Designing a minibinder against a HutD family protein

A phenylalanine on a surface loop is the landmark of this site on a HutD family protein from Flavobacteriaceae. The starting binder, 69 residues long, meets it with side chains from two helices and lays a tail across nearby strands.

Target sequence, possibly one domain of the protein: MKITKVSKNALNPTIWDGGETFEYFIYPENALYVNRNFLFRISVATITKAPSIFTRFENYQRFLLMLNGDLHVYQNGTEAFYNPNTIFKFDSNDTIQSFSEGADFNFMVHKNAIAHMIQANNTQVLSNSFVFIFAKESMNLSINNHEYHLQPNDLLVINNEQQQEIQINLHAMAIIGYCNKI

Starting binder: EELTEEEIKAIRKEARSLRRLDIREYKKYKKLAKRTGDPGQLRKYLKKMAKPVKRYQELTEKTKEESGH

The two are predicted to dock like this:
């Protein structure tokens, strides 16, 4: 089991008209966003102009959580609202217009993989081959009795190729995602 | 089939123009909604911008660039 920390301040964002995007993780390692050849991708976007139009991807599912502010969207013509406590799960090929500004967390996964994203502040027990933990605030946590400290906007990636049991003890609200590498 | 550099330039120029139009129209209708107290102004914006937004999505998909969420 290999655990890696990714900090926002160590990343170079992609700048676009209306915001910027920090790519925290992409798998496989040689995959590129533009090639649509990734199994999954983890990113944080900061949106400074409304409206914005989501980029569509065939064969992907997305989990999105606002890190600040509320999300106001039209999804395939249907109005919806999501606060920072509600994960927006959607088909990446949906037509989505957003009227919100702020930062959002994104977990994009190819539909060949079964993936989950949750918010939790209590003990989690998982055995997936890929697990991540994203800190919304400064926090301590333990993974199999080893202690970790995260700053806001830090991501921990757990590569668990042998699918060993992973016990995560949390002391603050965090975003947790998991899937199996295929 | 690969796009030429000139085709990519033209696509980007049109996409930027549509993006600017979308932002301007949204701000206009949002201001009208606030002034009149009519939340229906956003529905008018959506109807007016349906075709330009669809065109913008088509253009950005051709270049495969990150241009939003």
């Amino acid at each position: 089991m290999k655990i890696t920390k990714v900090s926002k301040n160590a990343l170079n964002p992609t700048i676009w008209d209306g915001g910027e995007t920090f790519e925290y993780f992409i798998y496989p390692e040689n995959a590129l966003y533009v090639n649509r050849n990734f199994l999954f991708r983890i990113s944080v976007a900061t949106i400074t102009k409304a409206p914005s139009i989501f980029t569509r991807f065939e064969n992907y599912q997305r989990f999105l959580l606002m890190l600040n502010g509320d999300l106001h969207v039209y999804q395939n013509g249907t109005e919806a609202f999501y606060n920072p406590n509600t994960i927006f799960k959607f088909d990446s090929n949906d037509t989505i217009q957003s009227f919100s500004e702020g930062a959002d967390f994104n977990f994009m996964v190819h539909k060949n993989a079964i993936a989950h994203m949750i918010q939790a502040n209590n003990t989690q027990v998982l055995s997936n081959s890929f697990v991540f933990i994203f800190a919304k605030e400064s926090m301590n946590l333990s993974i199999n009795n080893h202690e970790y400290h995260l700053q806001p906007n830090d991501l921990l990636v757990i590569n668990n190729e042998q699918q060993q049991e992973i016990q995560i003890n949390l002391h603050a609200m965090a975003i947790i995602g998991y899937c199996n590498k295929i | 089939e690969e796009l030429t550099e000139e085709e990519i330039k033209a696509i980007r120029k049109e996409a930027r123009s549509l993006r600017r139009l979308d932002i301007r129209e949204y701000k206009k209708y949002k201001k009208l909604a606030k002034r009149t107290g009519d939340p229906g102004q956003l529905r008018k914006y959506l109807k007016k911008m349906a075709k330009p937004v669809k065109r913008y999505q088509e253009l950005t998909e051709k270049t495969k660039e990150e241009s939003g969420h």

All structures and changes in binding here are computed, and none has been checked by measurement. A script chooses the replacements, and each design is compared with the template, the best design up to that point.

What does R19H do? Binder R19, in the first helix, hydrogen bonds to the backbone of target D17 and P51.

Result: computed binding goes up, and this becomes the template. Histidine keeps both backbone bonds and adds packing and another hydrogen bond with target D17. The compact ring probably fits between these loops better than a long, flexible arginine.

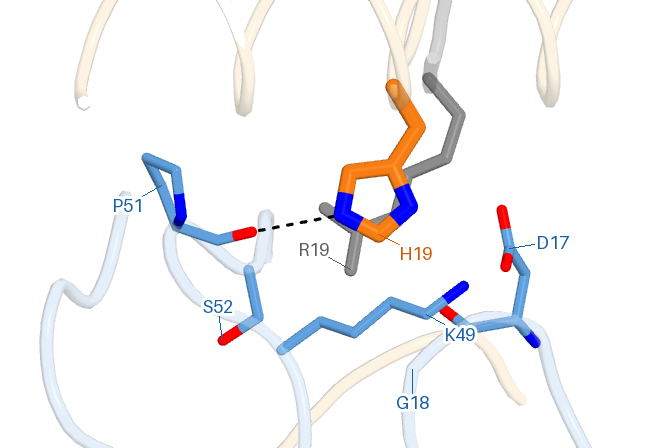
R19H near target D17 and P51, with the old side chain gray, the new one orange and target residues blue. Here and below, any dashes link polar atoms that lie close in one sampled model; the text goes by what most predictions agree on, which may be fewer bonds.

How does E66Q+G68P fare in the tail? Binder E66 forms a salt bridge with target R41 and packs on T14, W16, T21 and Y33, while binder G68 only grazes the surface.

Result: the design ranks lower. Q66 shifts to target V34, R36 and T55, and P68 takes over T14, W16 and T21. The lost salt bridge or proline's rigidity could be responsible.

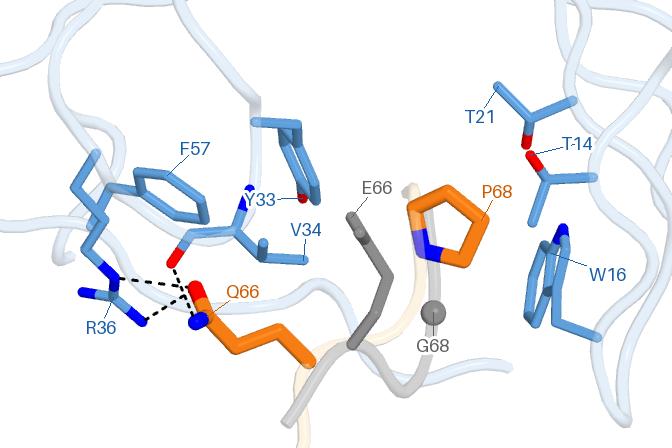
E66Q+G68P near target W16, T21 and R36, with the old binder overlaid on the new pose.

What about G68I alone? The binder's glycine sits loosely beside target W16, T21, I47 and I53.

Result: the predicted effect is strongly negative. The model finds no reliable placement, so there are no new contacts to interpret. A branched side chain may deny the tail the room or flexibility it needs.

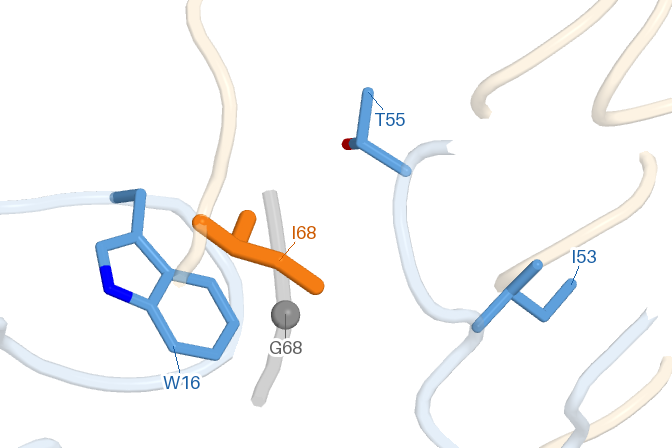
G68I with target W16, I53 and T55.

Does D22Q change the picture? Binder D22, in the first helix, packs on target P51 and hydrogen bonds to Q97.

Result: the binder is more likely to bind, by the model, and D22Q joins R19H in the template. Q22 keeps only the P51 contact, but binder Y26 now reaches target A50, and binder L42 and L46 reach F99. A neutral side chain may let the helices settle better on this nonpolar patch.

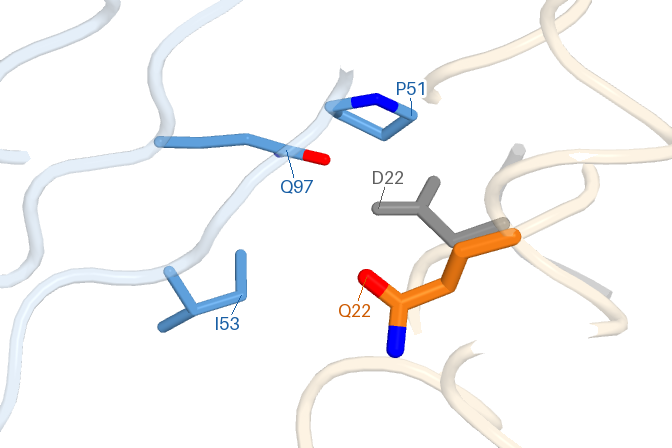
D22Q with target P51, I53 and Q97.

What happens with E61Y? Binder E61, in the second helix, packs on target R56 and forms a salt bridge with it.

Result: computed binding holds about level, and the template stays. Tyrosine leaves R56 for target E58, suggesting that the salt bridge is dispensable.

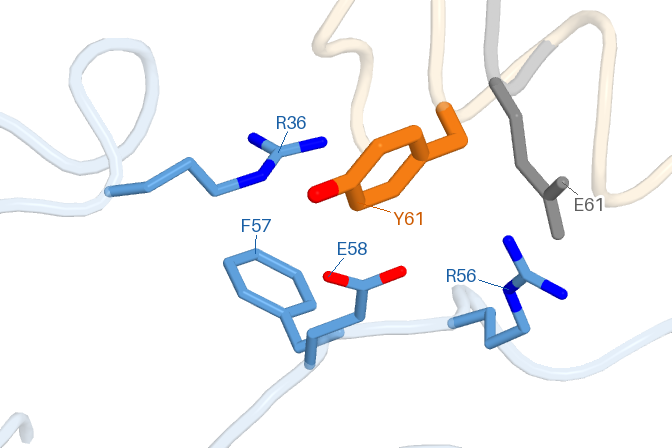
E61Y with target R56, F57 and E58.

Does reversing a charge with R16E matter? Binder R16, in the first helix, only brushes target D17.

Result: the rank hardly moves, so R16 is kept. Glutamate packs on D17 despite their like charges, perhaps because this edge of the interface is open to water.

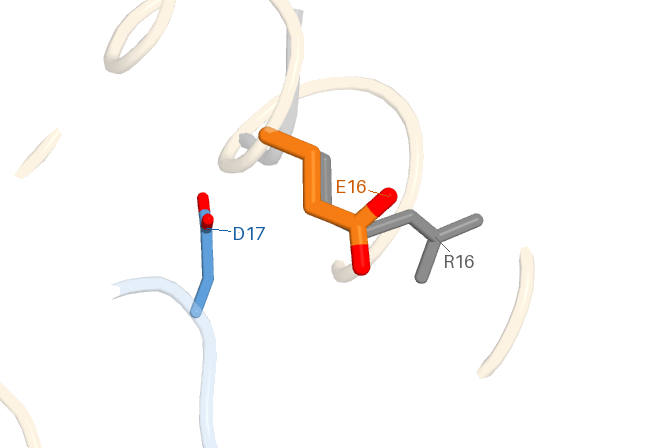
R16E beside target D17.

What comes of Y26D? Binder Y26, in the first helix, packs on target A50, P51 and F99.

Result: this is expected to hurt badly. Aspartate touches only P51, and binder Q22 loses its contact there. A short, charged side chain seems a poor substitute for a broad ring on nonpolar surface.

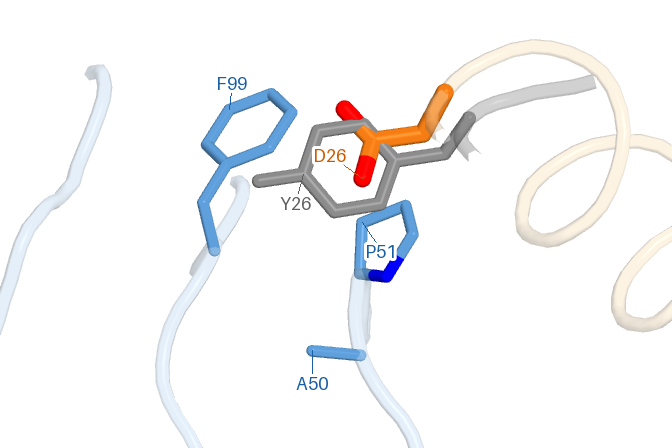
Y26D with target A50, P51 and F99.

How does V53W compare? Binder V53, in the second helix, rests on target I53.

Result: computed binding goes down. Tryptophan spreads over target P51, S52, I53 and Q97, but binder Q22 comes off P51. The larger ring may crowd its neighbors more than it adds useful packing.

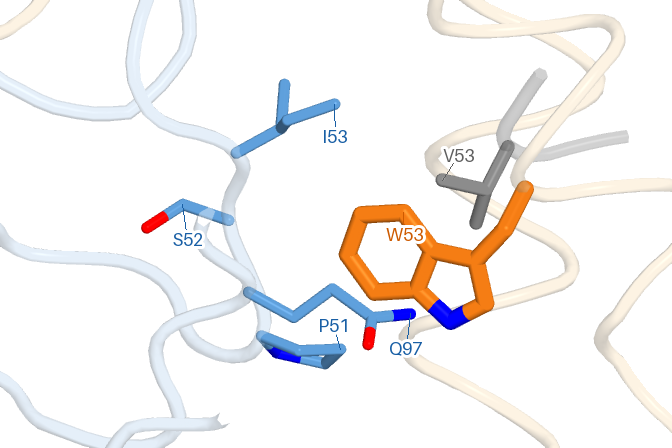
V53W with target P51, S52, I53 and Q97.

Where does I23A+Y26H land? In the first helix, binder I23 packs on target K49, and Y26 covers target A50, P51 and F99.

Result: it ranks far lower. Alanine scarcely reaches the target, histidine keeps only F99, and binder L42 and L46 lose F99. Both replacements remove nonpolar surface, a likely cost, though their shares cannot be separated.

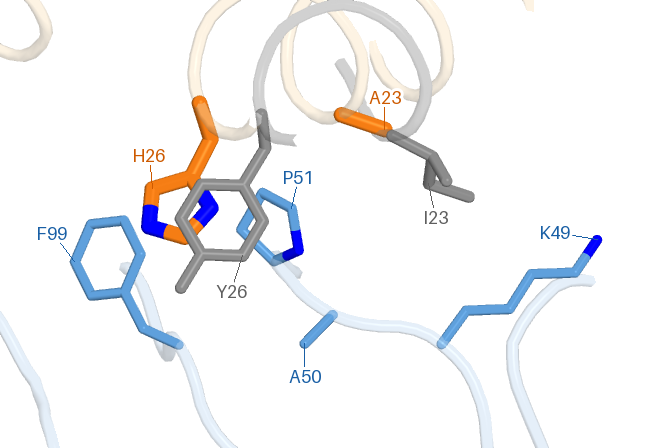
I23A+Y26H with target K49, A50, P51 and F99.

What does S67L bring? Binder S67, in the tail, hydrogen bonds to target T55.

Result: the predicted effect is neutral, and serine stays. Leucine gives up the bond and skims target W16 and D17, while binder H69 gains contacts with target W16 and R62. The tail may simply exchange one arrangement for an equivalent one.

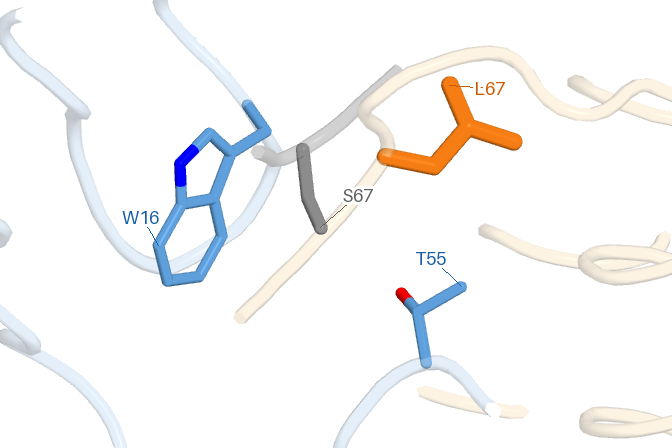
S67L with target W16 and T55.

And E61M? The template still has binder E61 packed against target R56 in a salt bridge.

Result: the design ranks about the same and is not carried forward. Methionine keeps the packing without the charge, another sign that this ion pair contributes little.

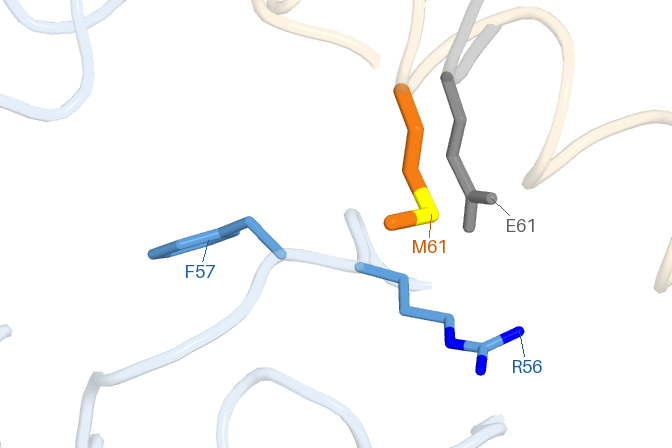
E61M with target R56 and F57.

What is the effect of L46W? Binder L46, in the second helix, packs on target Y74 and F99.

Result: computed binding drops sharply. Tryptophan touches target Y74, G77 and Q97 but leaves F99. Binder L42 also loses F99, and binder Q22 loses target P51, so the bulky ring probably disturbs the seating of both helices.

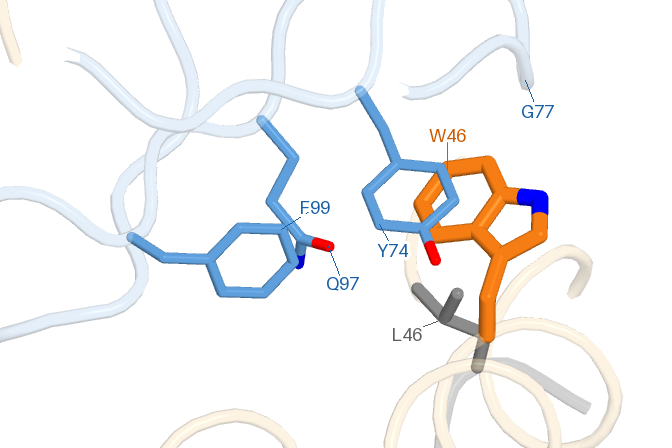
L46W with target Y74, G77, Q97 and F99.

How does E66Y do? In the current template, binder E66 packs on target Y33.

Result: predicted binding is essentially unchanged, and glutamate remains. Tyrosine makes only a glancing contact with target W16, suggesting that this tail side chain carries little weight.

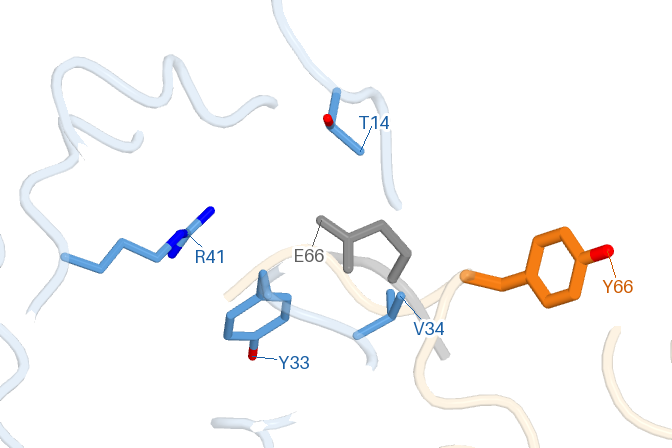
E66Y with target T14, Y33, V34 and R41.

What about Y26E? The binder's tyrosine spans target A50, P51 and F99.

Result: the binder is much less likely to bind, by the model. Glutamate reaches P51 and F99, yet binder L42 and L46 lose F99, and binder I23 loses target K49. As with aspartate and histidine, a smaller, more polar side chain seems unable to stand in for tyrosine.

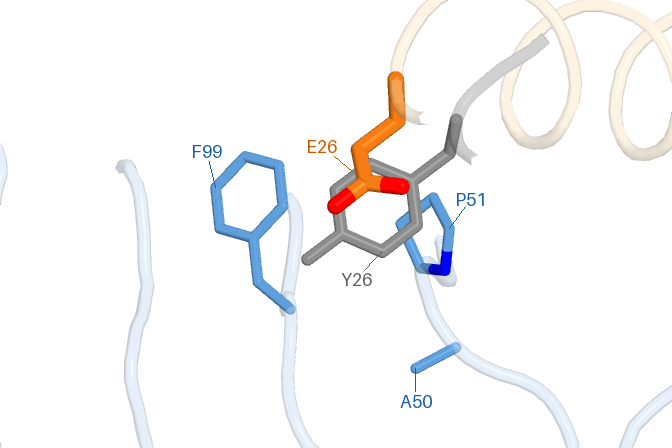
Y26E with target A50, P51 and F99.

How does Y45F+G68V turn out? Binder Y45, in the second helix, packs on target F99, and binder G68 has no consistent contact.

Result: the pair is expected to hurt considerably. F45 still packs on F99, while V68 meets target F54 and T55. The earlier G68I outcome makes valine the likelier cause, although the lost hydroxyl is never tested alone.

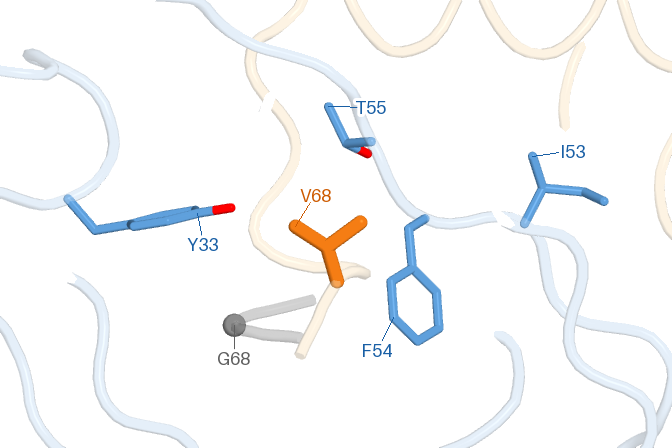
G68V near target I53, F54 and T55, with the old binder overlaid on the new pose.

What does Q57M+E61D do to the second helix? Binder Q57 packs on target I53, and binder E61 pairs with target R56.

Result: the predicted effect is positive, and both replacements enter the template. M57 packs on target I53, R56 and T95, while D61 keeps the salt bridge. Methionine's wider nonpolar contact is a plausible reason, but neither replacement is tested alone.

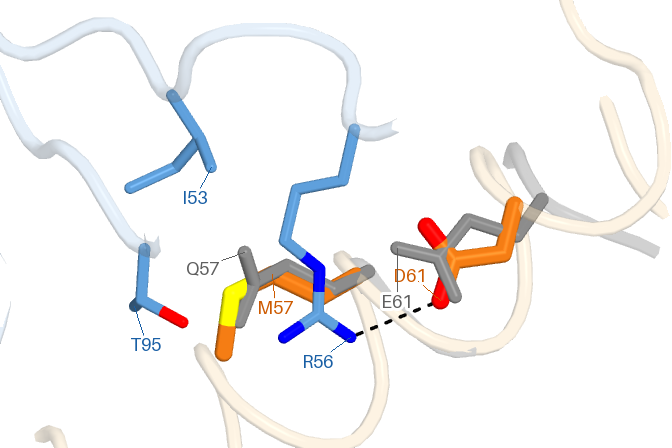
Q57M+E61D with target I53, R56 and T95.

The best design overall carries R19H+D22Q+Q57M+E61D. It ranks far higher than the start, and its interface is predicted with confidence.

Final binder: EELTEEEIKAIRKEARSLHRLQIREYKKYKKLAKRTGDPGQLRKYLKKMAKPVKRYMELTDKTKEESGH

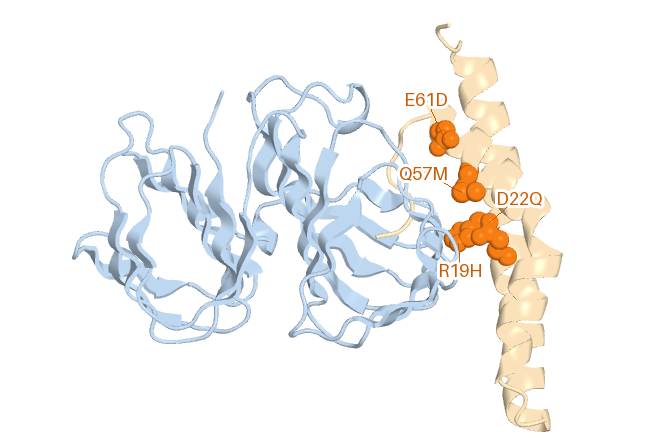
The final complex, with the target pale blue, the binder pale orange and the side chains that differ from the start as orange spheres.

The predictions favor a binder that covers the target's nonpolar patch at A50, P51, Y74 and F99. Binder Y26 bridges A50, P51 and F99, while binder L42, Y45 and L46 pack on F99 from the other helix. They favor keeping tyrosine at binder position 26 and avoiding acids there, and keeping moderate side chains at 46 and 53, where tryptophan ranks lower.

Around that patch, the model prefers histidine at binder position 19 to hydrogen bond with target D17 and P51, and neutral glutamine over aspartate at 22. Methionine at 57, against target I53, R56 and T95, is favored in combination with aspartate at 61.

In the final model, the tail's backbone hydrogen bonds to target I53 and T55, and binder H69 nestles among target I47, F54, L64, M66 and L71, though that histidine is never varied. Binder positions 16, 61, 66 and 67 tolerate the single replacements tried. At 68 the predictions favor glycine, since every design with a larger residue there ranks lower.